# Nanobody variants against reductive dehalogenase subunit A

Target, reductive dehalogenase subunit A from Alphaproteobacteria: MGGVKAAKMEHEENLAMASSYLVGIGILESCEAHGTIYGGAAWDLEADFYKQVMNDRNRGANGPVPWAADMKAREFTDLLKEAYESHPGEACFACEKNMAD

Starting nanobody binder, numbered sequentially: EVQLLESGGGEVQPGGSLRLSCAASGFTFSERLMSWYRQAPGKQREWVSTINQYGFTFYAESVKGRFTISRDNAKNTLYLQMSSLRAEDTAVYYCATSTRKRFFKDEKYYDYWGQGTLVTVKP

Structure prediction before any mutation:
Amino acid sequence: MGGVKAAKMEHEENLAMASSYLVGIGILESCEAHGTIYGGAAWDLEADFYKQVMNDRNRGANGPVPWAADMKAREFTDLLKEAYESHPGEACFACEKNMAD
Amino acid sequence: EVQLLESGGGEVQPGGSLRLSCAASGFTFSERLMSWYRQAPGKQREWVSTINQYGFTFYAESVKGRFTISRDNAKNTLYLQMSSLRAEDTAVYYCATSTRKRFFKDEKYYDYWGQGTLVTVKP
Repeated sequence: MGGVKAAKMEHEENLAMASSYLVGIGILESCEAHGTIYGGAAWDLEADFYKQVMNDRNRGANGPVPWAADMKAREFTDLLKEAYESHPGEACFACEKNMAD
Repeated sequence: EVQLLESGGGEVQPGGSLRLSCAASGFTFSERLMSWYRQAPGKQREWVSTINQYGFTFYAESVKGRFTISRDNAKNTLYLQMSSLRAEDTAVYYCATSTRKRFFKDEKYYDYWGQGTLVTVKP
């Protein structure tokens, strides 16, 4: 049971790093005021996008995703897909709510 | 003031190649995504390709493997290398930029457009 909890916590940390990576390369957006991440949807990105992110991962510990350097290719790309799909919307909902003031 | 000036259009035989350029001024080029759109006579303008400020590239299915988008941030210039051209590629090609970092296929987010350059692929 300890191995399952550690794996879930590691997975959640990996999702956060994947989300941050996707914001940093312009595939998700973030709200500077609230930190909300959005711009995702059901996976609609092309196979060529996977090739480009694999190029980043293959640069290893000195590349833009050192935390993914030892991940299997399918593990990394599935992680990016999960992160992308977890942040839907076209705008920060907190910004829209505050404009009602 | 923002300006986008396309060049490099012309006539070409099927299977030929052309390189389009778009000279940009009046904004921080390196911080914005750039796209090519095209409009054939009698048709709606359609998205062709995007390169974002991080260098990631995206292509319409109809041009994948034949067109290559690139940018030179030192020269404030966007390029489209077109190869294996077909009659269906005949169109006015526009460069454009958006205020958003995502949603690059959504034409409504593009605030500046060039005048266009005509590409004609002879039958």

Every structure and outcome here is computed, and none rests on a measurement.

## F56N + F103K

Q: Binder F56 in CDR2 lies against target I25, F49, Q52 and V53, and F103 in CDR3 against target E29, G39 and E90. What happens when both turn polar?

A: Predicted affinity decreases from the start, and no reliable complex emerges. Losing aromatic packing is a likely cause, though either swap could be responsible.

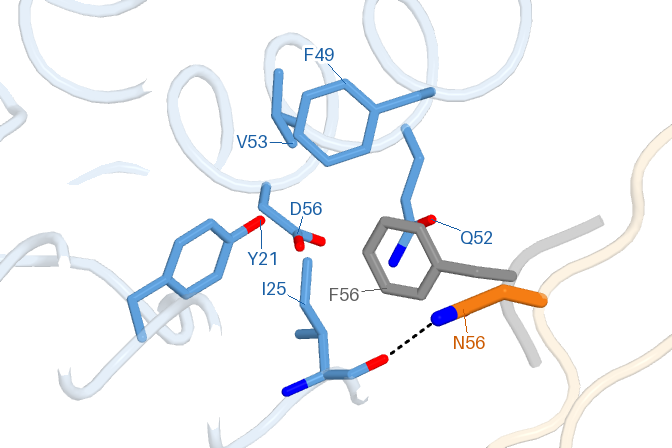
F56N near target I25, F49, Q52 and V53, with the old side chain gray, the new one orange and target residues blue. In every panel, a dashed line is a polar contact in that particular model; the text follows the consensus of the predictions, so the two can differ.

## T57S + R100N

Q: Binder T57 in CDR2 hydrogen-bonds to target Q52. R100 in CDR3 forms a salt bridge with target E29 and bonds to the E90 backbone. How do smaller polar residues fare?

A: The predicted effect is negative, and the binder's placement becomes uncertain. The missing positive charge may matter most, but neither swap is isolated.

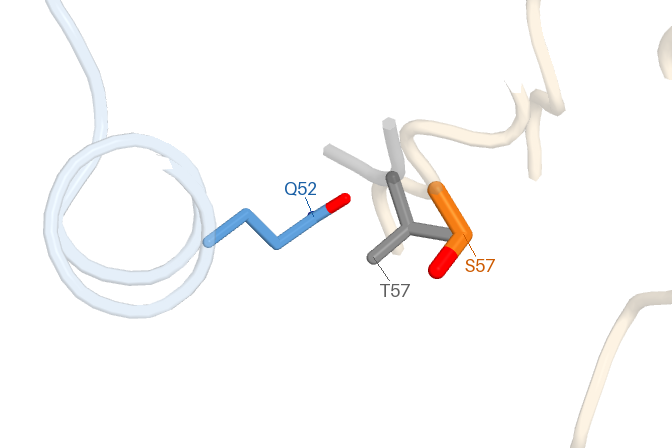
T57S beside target Q52.

## R102D + F103Y

Q: Binder R102 in CDR3 pairs with target D44 and hydrogen-bonds to I27, E29, G39 and Y84. Binder F103 covers target E29, G39 and E90. What follows from reversing the charge and adding a hydroxyl?

A: Predicted affinity decreases, with no dependable arrangement to inspect. Target E29 and D44 plausibly repel the aspartate.

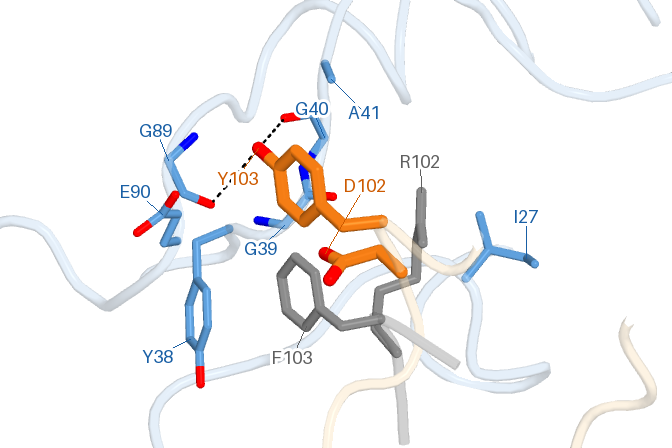
R102D + F103Y near target I27, G39 and E90.

## R100G + F103D

Q: Binder R100 and F103 both contact target E29 and E90. What do glycine and aspartate do there?

A: Their predicted effect is negative, and the complex is poorly defined. Removing a positive charge and adding a negative one probably suits this acidic patch badly.

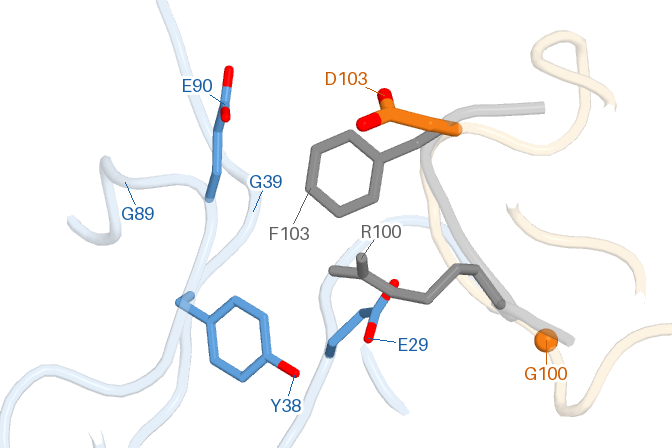
R100G + F103D near target E29, G39 and E90.

## K101G

Q: Binder K101 in CDR3 hydrogen-bonds through its backbone to target E29. What if its side chain goes?

A: Predicted affinity is about unchanged, so the swap is not kept. Glycine only grazes target G26, and binder positions 101 and 102 lose their backbone bonds to target E29. The lysine appears dispensable here.

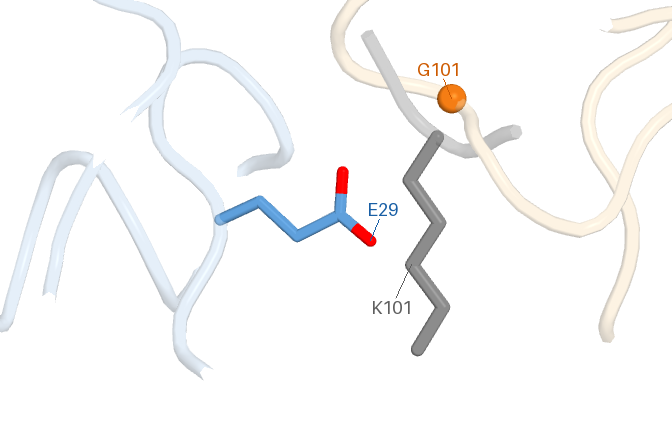
K101G beside target E29.

## F56Y + Y109P

Q: Binder F56 rests on target I25, F49, Q52 and V53, while Y109 in CDR3 brushes target E90. How do tyrosine and proline compare?

A: The predicted effect is roughly neutral, and the start remains the best design so far. Y56 still lies against target I25 and Q52 and hydrogen-bonds to Y21 and D56. Binder R102 trades several hydrogen bonds for a salt bridge with target E29, and binder F103 gains contacts with target G26 and W43. Gains and losses may cancel.

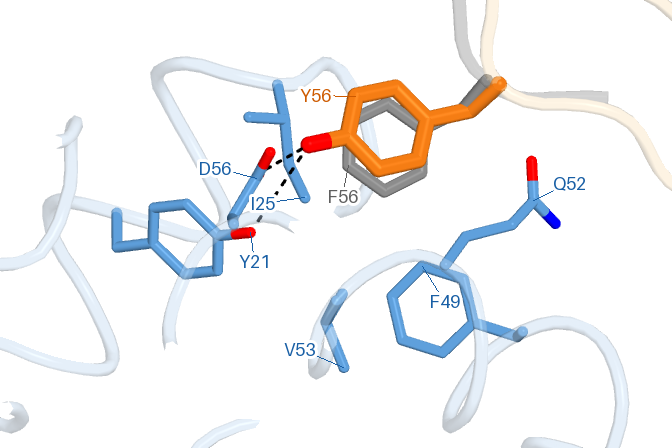
F56Y near target Y21, I25, Q52 and D56.

## N52D

Q: Binder N52 in CDR2 hydrogen-bonds to the backbone of target I25. What does a similarly shaped acid do?

A: Predicted affinity decreases, and the binder cannot be placed reliably. Asparagine can donate a hydrogen bond and aspartate cannot, which may explain this.

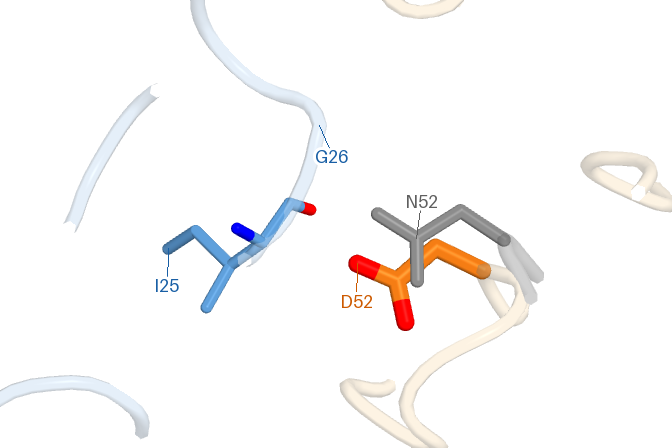
N52D beside target I25 and G26.

## F56E + Y109N

Q: Binder F56 meets target I25, F49, Q52 and V53, and binder Y109 skims target E90. What comes of replacing both rings?

A: The predicted effect is negative, with no convincing complex. Glutamate probably fits the largely hydrophobic patch poorly, though Y109N may contribute.

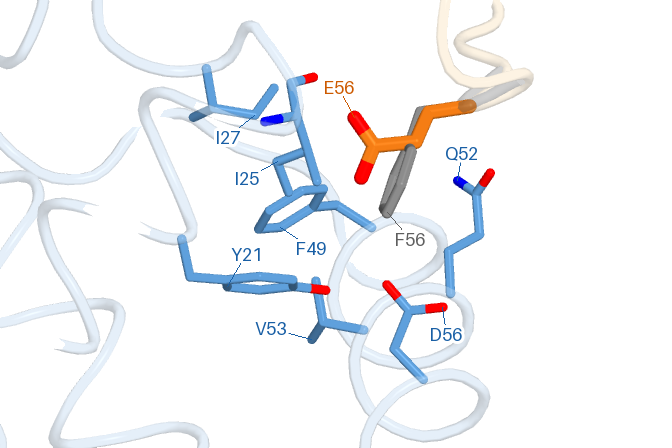
F56E, laid onto the earlier design's pose, near target I25, F49 and V53.

## F58E

Q: Binder F58 in CDR2 sits against target I27 and F49. How does glutamate fare there?

A: Predicted affinity decreases, and the binding geometry is unresolved. The swap likely removes hydrophobic packing and leaves a charge against nonpolar side chains.

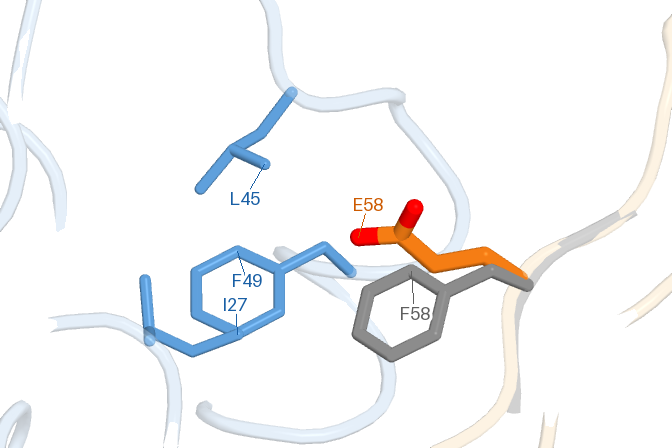
F58E, laid onto the earlier design's pose, near target I27, L45 and F49.

## R100H

Q: Binder R100 pairs with target E29 and reaches the E90 backbone. What changes with histidine?

A: This lone swap has a negative predicted effect and yields no trustworthy placement. Shorter and mostly neutral, histidine probably cannot sustain the salt bridge.

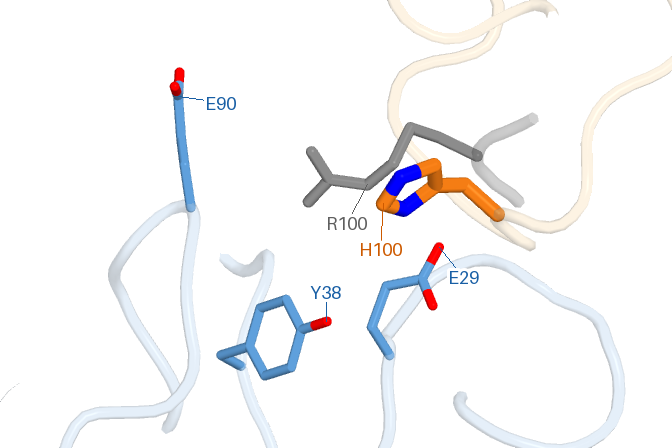
R100H near target E29, Y38 and E90.

## T57I

Q: Binder T57 bonds to target Q52 through both backbone and side chain. What does a nonpolar replacement do?

A: Predicted affinity increases greatly, making this the best design so far. I57 keeps only the backbone bond, so the contacts do not explain the gain.

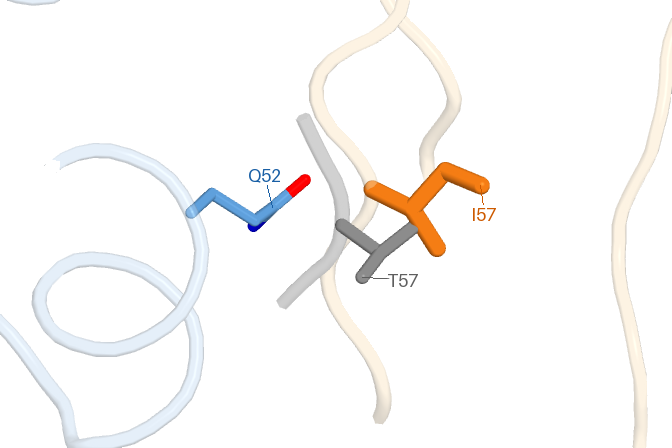
T57I beside target Q52.

## F56Y + F103R

Q: With T57I carried forward, binder F56 touches target I25, Q52 and V53, and binder F103 touches target E29, G39 and E90. What do tyrosine and arginine bring?

A: The predicted effect is strongly negative, and no clear binding mode remains. F56Y is tolerated alongside Y109P, so suspicion falls on F103R. Despite its acidic neighbours, that position may need a ring more than a charge.

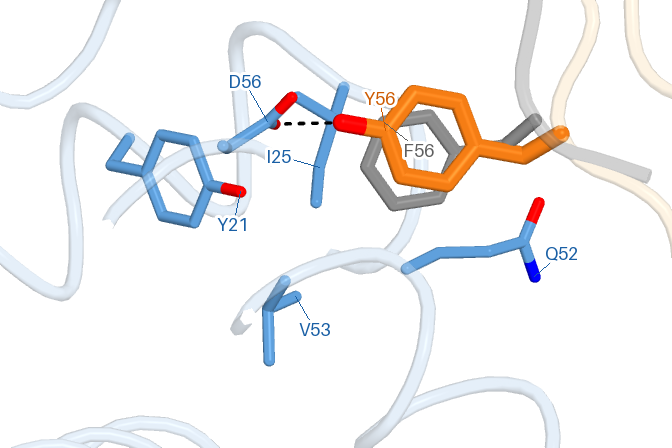
F56Y near target I25, Q52 and V53.

## Y54V

Q: Binder Y54 in CDR2 lies along target G24, I25 and G26. What happens when it shrinks to valine?

A: Predicted affinity increases sharply, and Y54V joins T57I in the best design so far. V54 contacts just target I25, while binder F56 gains target D56 and binder F58 gains target D48. A smaller residue may let CDR2 settle better.

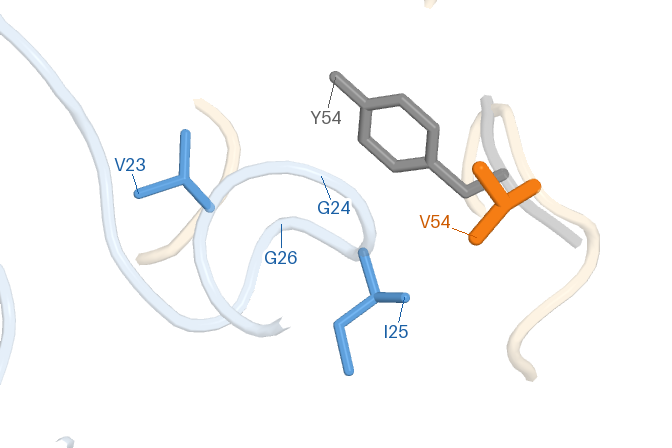
Y54V beside target G24, I25 and G26.

## Y59K + R100N

Q: The backbone of binder Y59 in CDR2 bonds to target D48, and binder R100 engages target E29 and E90. What if one position gains a positive charge and the other loses it?

A: Predicted affinity decreases steeply, leaving the complex uncertain. Every variant replacing R100 fares worse, which implicates the salt bridge without clearing Y59K.

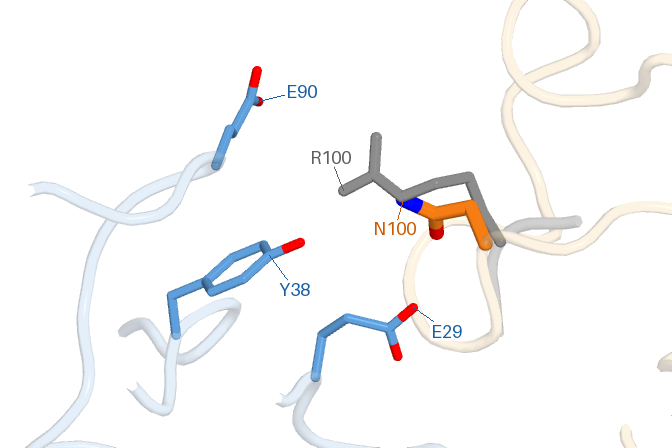
R100N near target E29, Y38 and E90.

## V54W

Q: Binder V54 rests on target I25. How does tryptophan compare?

A: The predicted effect is large and negative. W54 spreads over target G24, I25 and G26 and bonds to the G24 backbone. Binder F58 gains target I27, but binder R102 loses its backbone bond to target G26. As with tyrosine, bulk here may hinder the seating of the loops despite touching more.

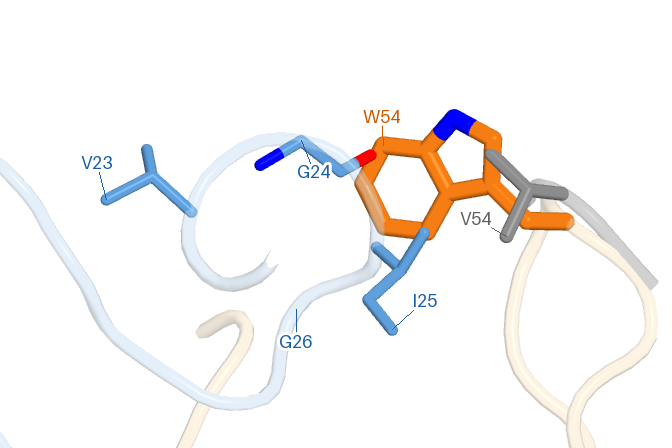
V54W beside target G24, I25 and G26.

## G55P + R102A

Q: Binder G55 in CDR2 grazes target Q52. Binder R102 pairs with target D44 and contacts G26, I27, E29, G39 and Y84. What follows from proline and alanine?

A: Predicted affinity increases, and both swaps are kept. P55 still only grazes target Q52. A102 nestles against target L28, E29 and G39, retaining the backbone bond to E29, and binder F58 gains target I27. Proline may stiffen CDR2, or alanine may avoid the cost of burying arginine, but their shares cannot be separated.

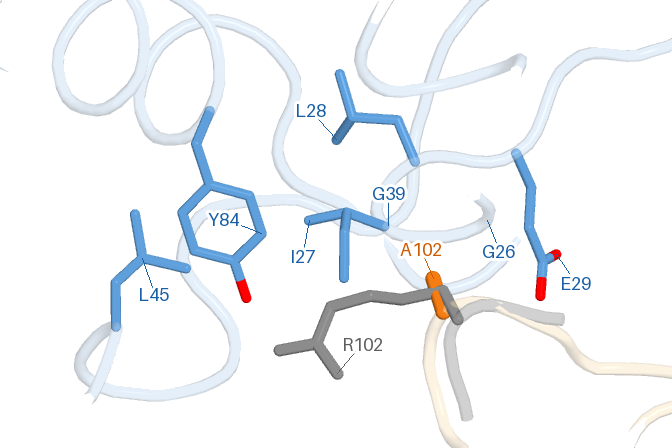
R102A near target L28, E29, G39 and Y84.

## F56H

Q: Binder F56 now lies against target I25, Q52, V53 and D56. What does a smaller, polar ring do?

A: The predicted effect is negative, so phenylalanine stays. H56 keeps target I25 and Q52 and hydrogen-bonds to D56, but loses V53. The new bond apparently does not repay the reduced hydrophobic contact.

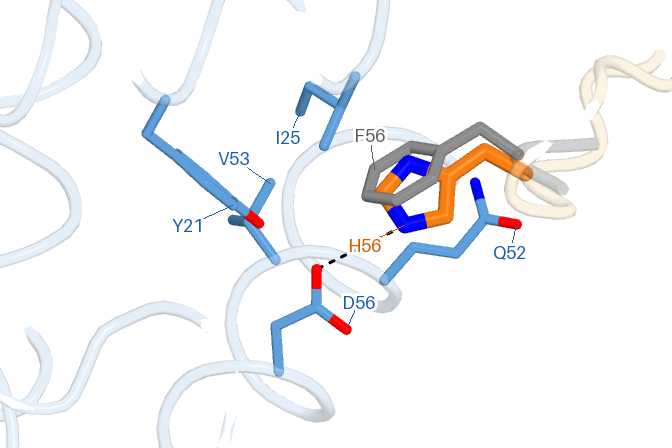
F56H near target I25, Q52, V53 and D56.

## What this target wants

The best design overall carries Y54V + G55P + T57I + R102A, with predicted affinity far above the start.

Its sequence: EVQLLESGGGEVQPGGSLRLSCAASGFTFSERLMSWYRQAPGKQREWVSTINQVPFIFYAESVKGRFTISRDNAKNTLYLQMSSLRAEDTAVYYCATSTRKAFFKDEKYYDYWGQGTLVTVKP

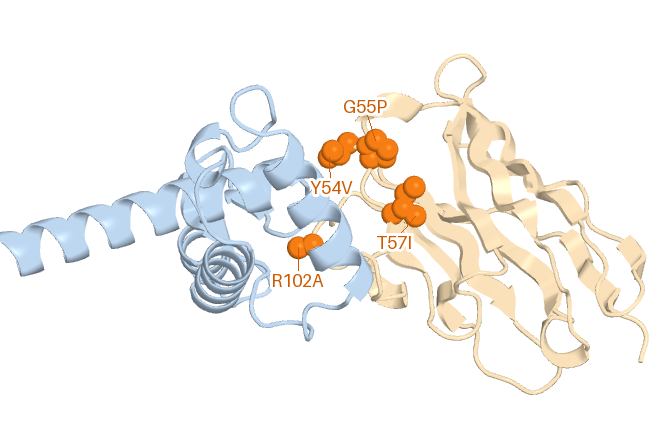
The final complex, with the target pale blue, the binder pale orange and side chains that differ from the start as orange spheres.

In CDR2, the predictions favor phenylalanines at 56 and 58 over target I25, I27, F49 and V53, with tyrosine possibly tolerated at 56. They also favor asparagine at 52, compact valine at 54 and isoleucine at 57, while the backbone at 57 and 59 bonds to target Q52 and D48.

In CDR3, they favor arginine at 100 and probably phenylalanine at 103, both facing target E29 and E90. Alanine at 102 is favored together with proline at 55, and position 101 appears permissive.

The predictions argue against bulky rings at binder position 54, histidine at 56 or 100, and acids at 52 or 58. Less certainly, since these come in paired swaps, they also disfavor acids at 56 or 102 and either charge at 103.